The target is a UPF0033 domain-containing protein from Pyrodictium delaneyi, or possibly one domain of it. Its site is a largely helical surface, with hydrophobic side chains bordered by charged ones. Every structure and outcome here is a model's prediction, and nothing has been measured.

Target sequence: MAQQGEVVDLRGKICPEPYVRAMKLLEQAPKGSVLRIVMDSWRRVIMLVSAVKALGMKVDVAKHDEKSFLITIEKSVEEKKEKS

Starting antibody Fv: VH: EVQLQQSGPELVQPGASVKISCKTSGYDITYFFTHWVKQSHGKSLEWIGGIFSYRGLTSYKQSFKDKATLTVDKSSSTAYMELNSLTSEDSAVYYCATDPSMYWGQGTLVTVSA VL: DILLTQSPAILSVSPGERVSFSCRASQSIEIFLHWFQQRINGSPRLLIEYTTELISGIPSRFSGSGSGTDFTLTINSVESEDIADYYCQQDFNAPYTFGSGTKLEIK

This is the structural model for those sequences.
Amino acid sequence: MAQQGEVVDLRGKICPEPYVRAMKLLEQAPKGSVLRIVMDSWRRVIMLVSAVKALGMKVDVAKHDEKSFLITIEKSVEEKKEKS
Amino acid sequence: EVQLQQSGPELVQPGASVKISCKTSGYDITYFFTHWVKQSHGKSLEWIGGIFSYRGLTSYKQSFKDKATLTVDKSSSTAYMELNSLTSEDSAVYYCATDPSMYWGQGTLVTVSA
Amino acid sequence: DILLTQSPAILSVSPGERVSFSCRASQSIEIFLHWFQQRINGSPRLLIEYTTELISGIPSRFSGSGSGTDFTLTINSVESEDIADYYCQQDFNAPYTFGSGTKLEIK
């Protein structure tokens, strides 16, 4: 089965601001899906990671190339119950 | 142009409450934290807490958890901090700032009369 | 809570001199250290984020270095407009904390 959520490359984007763009994509993504974003600004990566963690979602950051990062976000399916 | 405009100075009695507003413009407050910082006269800056407008999620320094209440009204792009049970130790300048604290309000002086 | 210790409390220098501000964290905060300037009667102004990243519009005479627990803000050639208090701040872990500040004076 194909992996959900193709990679969205936000490197060099100016409008809308890359962090805002990422948050809008996360807002629109289906619950339970995986969102993958490439960013080349450590500030934006940290902002996104902080927001995603505040929302209780799982997030991973990996090196994409020498000056960019791949952020993988698992959008929560659930409100109050945490179950493995 | 990003701006954070805070409400004016407050002179209040001990035991009272005060609600400081922070009206933002030039960006979409929805996707950002708003942080609040206390600066007592002649003293350093102290982080009070922050609120994430997207879900209204708050984080507080423990010493302020029973003192401050942070809220946000996304429709008016305004963040609020309410301080309760005021004492002279609460007299300070209070700032709001955006995440990542790149832009700051002008400060709101709160004076708790003796 | 992560304690940030700034030293010295006051730096007094002549115009054109190089000056360095020290900030030491009580535990590793990696690169999550930011520098602010506050002029008299002014709001804090972000100069440098994430240890080394100069904020757009801040003069290039400002630079930051360090990592882990030891951090330095440097003004390569001090100008009279640089008279201010300088604070470091960490956002590695809540509660976020500030150093006690270093006052820069011009002789």

H: and L: mark the binder's heavy and light chains, and unprefixed residues belong to the target. Numbering is sequential along each chain and follows no antibody scheme. At the start, CDR-H1 lies against Y19, V20 and M23, CDR-H2 against A51, A54 and L55, and the light chain against W42, R43 and I46.

## Mutant 1

L:Y50F leaves predicted binding about the same and is not kept. Either ring at this CDR-L2 position packs against R43 and I46, suggesting that the hydroxyl adds little.

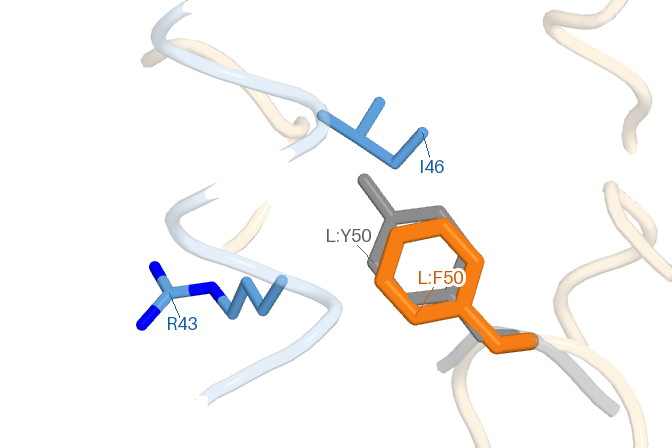
L:Y50F beside R43 and I46, with the old side chain gray, the new one orange and target residues blue. Only one of the repeated predictions is pictured each time, with dashes for its possible hydrogen bonds; the description keeps to bonds found in a majority of the models.

## Mutant 2

H:D99G scores above the starting design and becomes the best design so far. The CDR-H3 aspartate only grazes M47, glycine makes no lasting contact, and neighboring H:P100 stops packing against R43. These contacts do not explain the gain, though removing a charge near a hydrophobic surface may help.

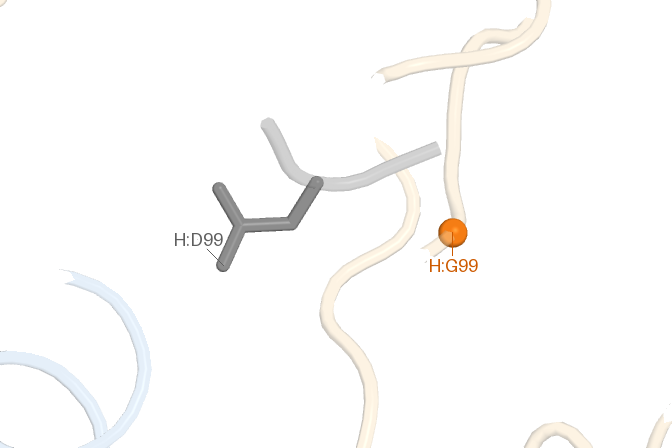
H:D99G, with the old binder overlaid on the new pose and no target residue near enough to draw.

## Mutant 3

With H:F52L + H:R55G, both in CDR-H2, predicted binding is weaker, and the pair is dropped. H:F52 covers A51, A54 and L55, whereas leucine reaches only L55. Glycine gives up the arginine's packing on L55 and its salt bridge to E79. Either loss could matter, and a new contact between L:E53 and W42 does not compensate.

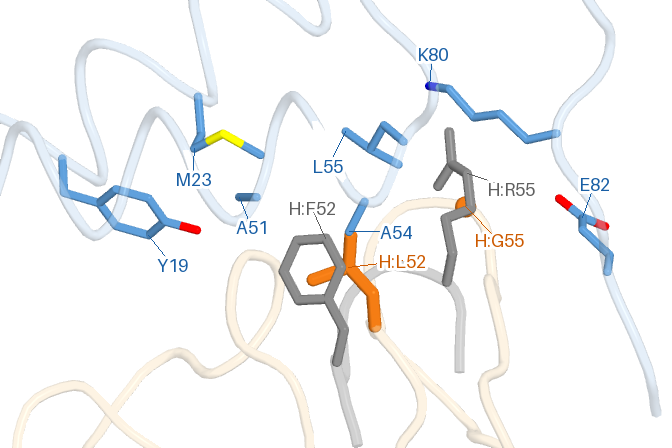
H:F52L + H:R55G with Y19, M23, A51, A54, L55, K80 and E82.

## Mutant 4

H:R55G + H:P100D + H:M102E is expected to be a weaker binder and is set aside. The E79 salt bridge disappears again. In CDR-H3, H:D100 lacks the backbone hydrogen bond that proline makes to R43 in the best design so far, and H:E102 finds no steady partner. Both mutants carrying H:R55G fall behind, which implicates that swap without isolating it.

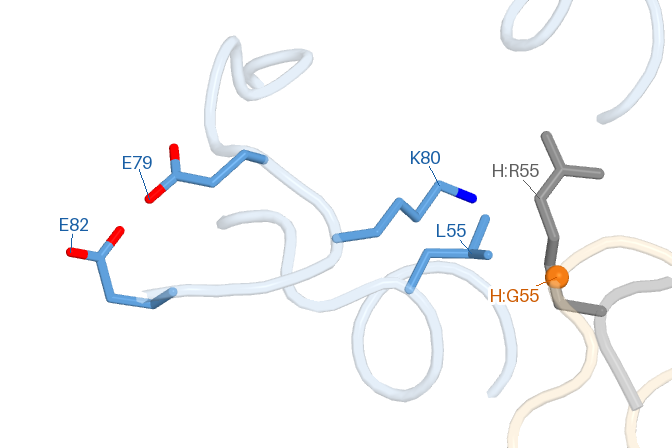
H:R55G with L55, E79, K80 and E82.

## Mutant 5

H:F33L + H:P100A + L:Y50Q scores far below the best design so far. L:Q50 retains W42 but loses R43 and I46, plausibly because it lacks a broad aromatic face. H:A100 trades the backbone bond to R43 for packing on M47, and H:L33 loses the phenylalanine's light touch on S50, A51 and A54. None of the swaps is kept.

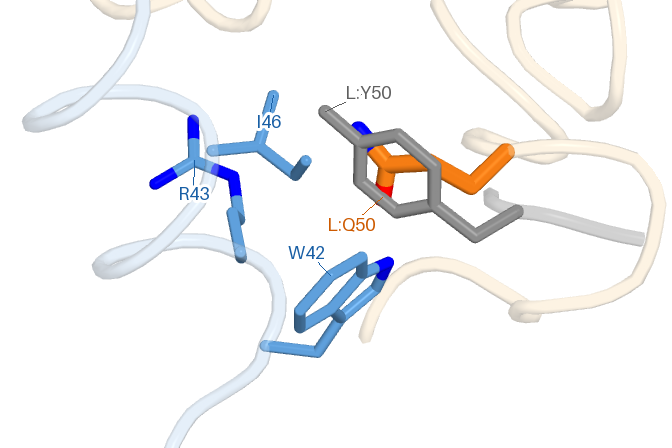
L:Y50Q with W42, R43 and I46.

## Mutant 6

H:M102L is about as likely to bind as the best design so far, by the model, and is not adopted. Methionine only brushes R43 and leucine has no stable contact, so this position appears peripheral.

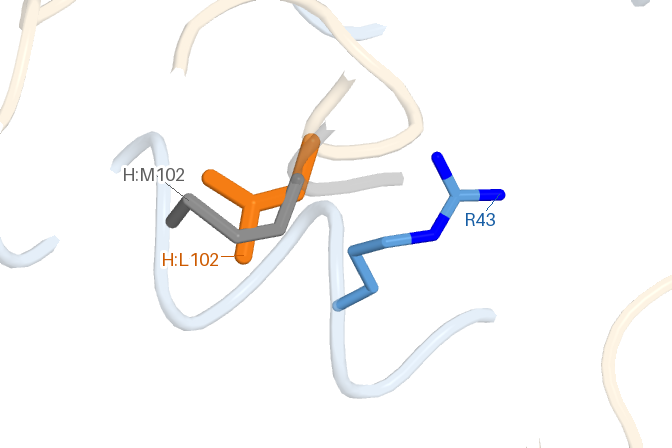
H:M102L near R43.

## Mutant 7

For H:D28T + H:L57P, predicted binding is essentially unchanged, and neither swap is retained. H:28, in CDR-H1, stays clear of the target with either residue. In CDR-H2, proline packs on A54 where leucine met L55 and K80, apparently an even exchange.

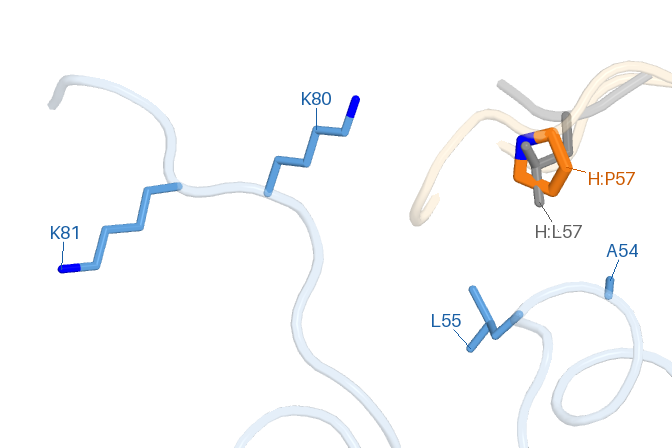
H:L57P with A54, L55, K80 and K81.

## Mutant 8

H:F52T + H:T58W is much less likely to bind, by the model, and is discarded. Small, polar threonine leaves the A51, A54 and L55 patch, while tryptophan packs against K80 and K81. The pose shifts: H:F32 loses V20, and H:Y54 and H:R55 lose L55. New contacts, including a hydrogen bond from L:D91 to S50, seem unable to replace that hydrophobic packing.

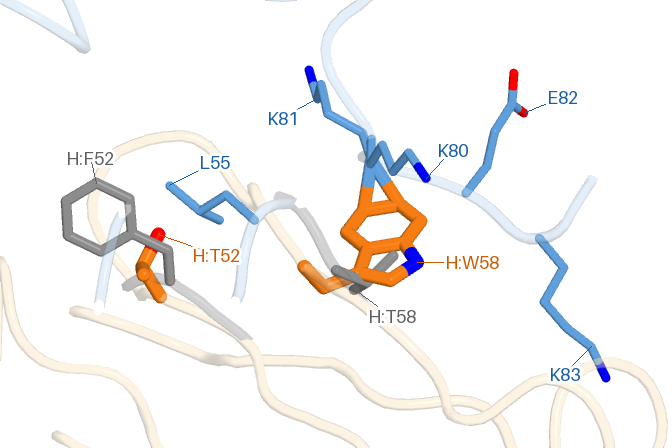
H:F52T + H:T58W with L55 and K80 to K83, the old binder overlaid on the new pose.

## Mutant 9

Predicted binding is far weaker with H:F52Y + H:Y54D + H:T58V, so these swaps are dropped. The binder takes a different pose, with H:Y52 on M23 and E27 instead of the patch around L55, which H:V58 only skims. H:D54 replaces a ring lying on E27 and L55 with a negative charge near E27, and repulsion probably contributes.

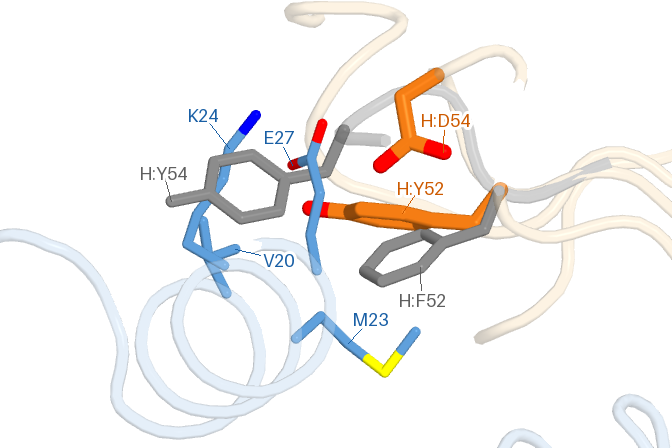
H:F52Y + H:Y54D with V20, M23, K24 and E27, the old binder overlaid on the new pose.

## Mutant 10

H:L57I + L:I31V + L:F32Y scores level with the best design so far, which stays in place. These swaps are conservative: H:I57 still meets L55, and in CDR-L1, L:Y32 still meets I46. The shorter L:V31 loses W42 with no evident net cost.

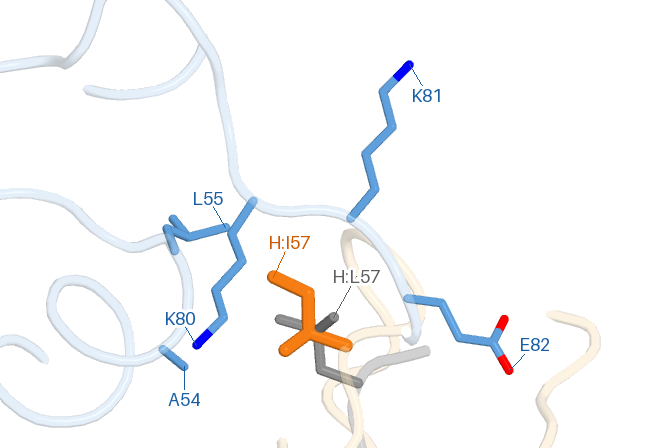
H:L57I with A54, L55, K80, K81 and E82.

## Mutant 11

H:G56S + H:G99F + H:P100E is expected to be a stronger binder, and all three swaps carry forward. H:F99 lightly touches R43 and M47, where glycine had no steady contact. H:E100 packs on M47 in place of proline's backbone bond to R43, and H:F33 settles against S50. H:S56 only grazes E82. Fuller coverage around M47 may explain the gain, but no single swap can be credited.

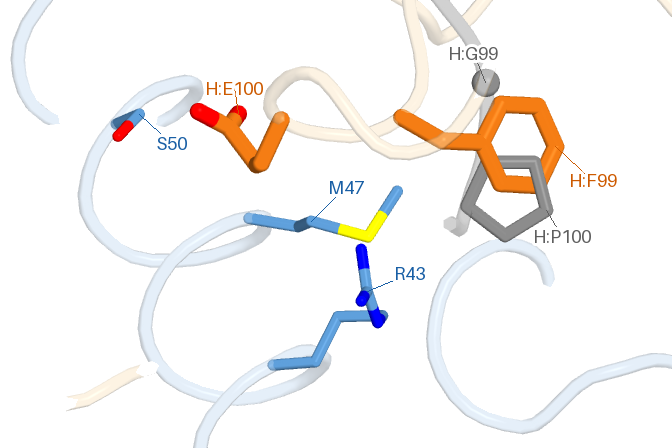
H:G99F + H:P100E with R43, M47 and S50, the old binder overlaid on the new pose.

## Mutant 12

H:F52L + H:L57P makes predicted binding stronger and becomes the best design so far. H:L52 packs on A51 and L55, and H:P57 on A54 and L55, so the patch stays covered. H:F99 now packs against M47, although H:Y54 loses a hydrogen bond to E27. Neither swap came with a gain earlier (mutants 3 and 7), so their value may depend on each other or on the remodeled CDR-H3.

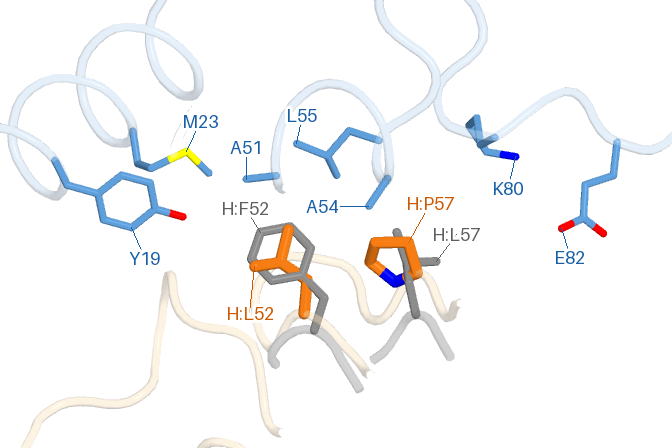
H:F52L + H:L57P with Y19, M23, A51, A54, L55, K80 and E82.

## Mutant 13

H:Y31R + H:F32W + L:E49Y scores far below the best design so far and is not kept. The model cannot place this mutant reliably, so its contacts are unknown. The swaps replace two CDR-H1 rings that together cover Y19, V20, M23, K24, E27 and M47, and remove the framework glutamate that forms a salt bridge with R43. Any of these could be responsible.

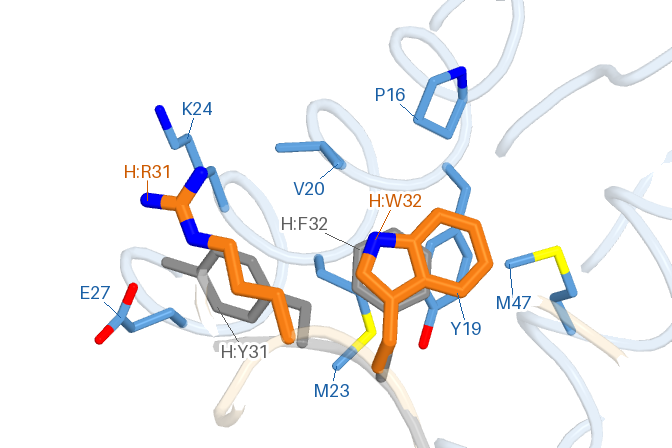
H:Y31R + H:F32W overlaid on the earlier pose, with P16, Y19, V20, M23, K24, E27 and M47.

## Mutant 14

By the model, H:L52A + L:Y50R is far less likely to bind, and it is dropped. No trustworthy pose emerges. Alanine may be too short to stand in for leucine on A51 and L55, while arginine replaces the ring on W42, R43 and I46 with a charge that could repel R43.

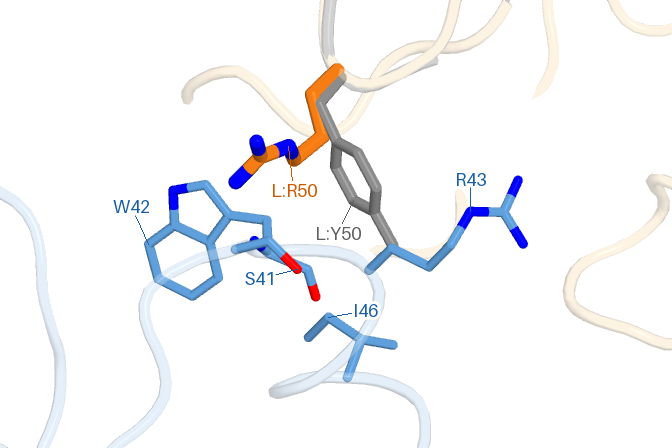
L:Y50R overlaid on the earlier pose, with S41, W42, R43 and I46.

## Mutant 15

H:Y31P gives weaker predicted binding and is not adopted. Proline keeps the backbone hydrogen bond to Y19 and the contact with M23, but loses V20, K24 and E27, including the hydrogen bond to E27. Farther away, H:F99 loses its backbone bond to R43, and L:I31 and L:Y50 leave W42. This single swap suggests that the tyrosine helps seat the whole binder.

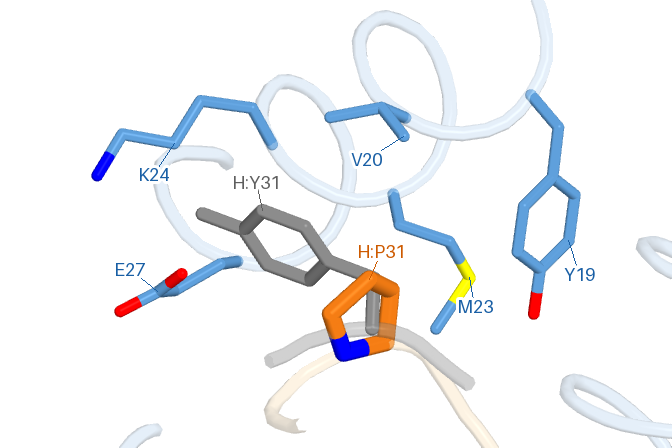
H:Y31P with Y19, V20, M23, K24 and E27.

## What the predictions favor

Mutant 12 is the best design overall. It scores far above the start, and its interface is modeled with confidence. It differs from the start by H:F52L + H:G56S + H:L57P + H:D99F + H:P100E.

Final sequence: VH: EVQLQQSGPELVQPGASVKISCKTSGYDITYFFTHWVKQSHGKSLEWIGGILSYRSPTSYKQSFKDKATLTVDKSSSTAYMELNSLTSEDSAVYYCATFESMYWGQGTLVTVSA VL: DILLTQSPAILSVSPGERVSFSCRASQSIEIFLHWFQQRINGSPRLLIEYTTELISGIPSRFSGSGSGTDFTLTINSVESEDIADYYCQQDFNAPYTFGSGTKLEIK

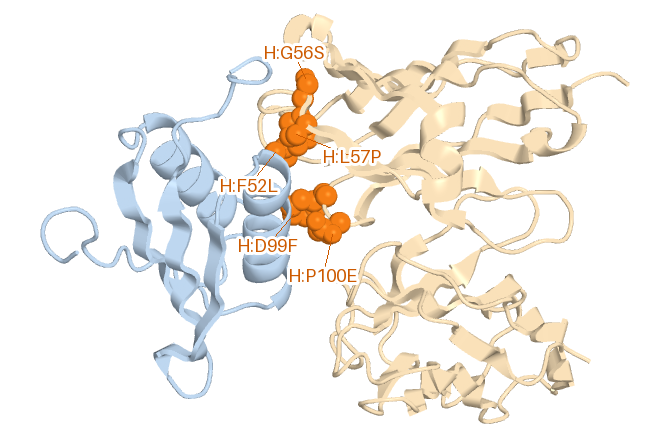
The final complex, with the target pale blue, the binder pale orange and changed side chains as orange spheres.

On the helix from Y19 to E27, the predictions favor aromatic coverage, most clearly by H:Y31, which both packs and hydrogen-bonds, with H:F32 and H:Y54 alongside. The A51, A54 and L55 patch suits nonpolar side chains: leucine or phenylalanine at H:52, supported by H:F33, H:P57 and the aliphatic stem of H:R55. Near M47, H:99 fares better as glycine than as aspartate, and better still as phenylalanine in combination with H:E100 and H:S56. The W42, R43 and I46 surface appears to prefer an aromatic ring at L:50, with L:E49 balancing the charge of R43.

Shortening H:Y31 to proline is disfavored on its own. On the less direct evidence of combined swaps, the predictions also argue against small or polar residues at H:52, glycine at H:55, an acid facing E27, and glutamine or arginine at L:50.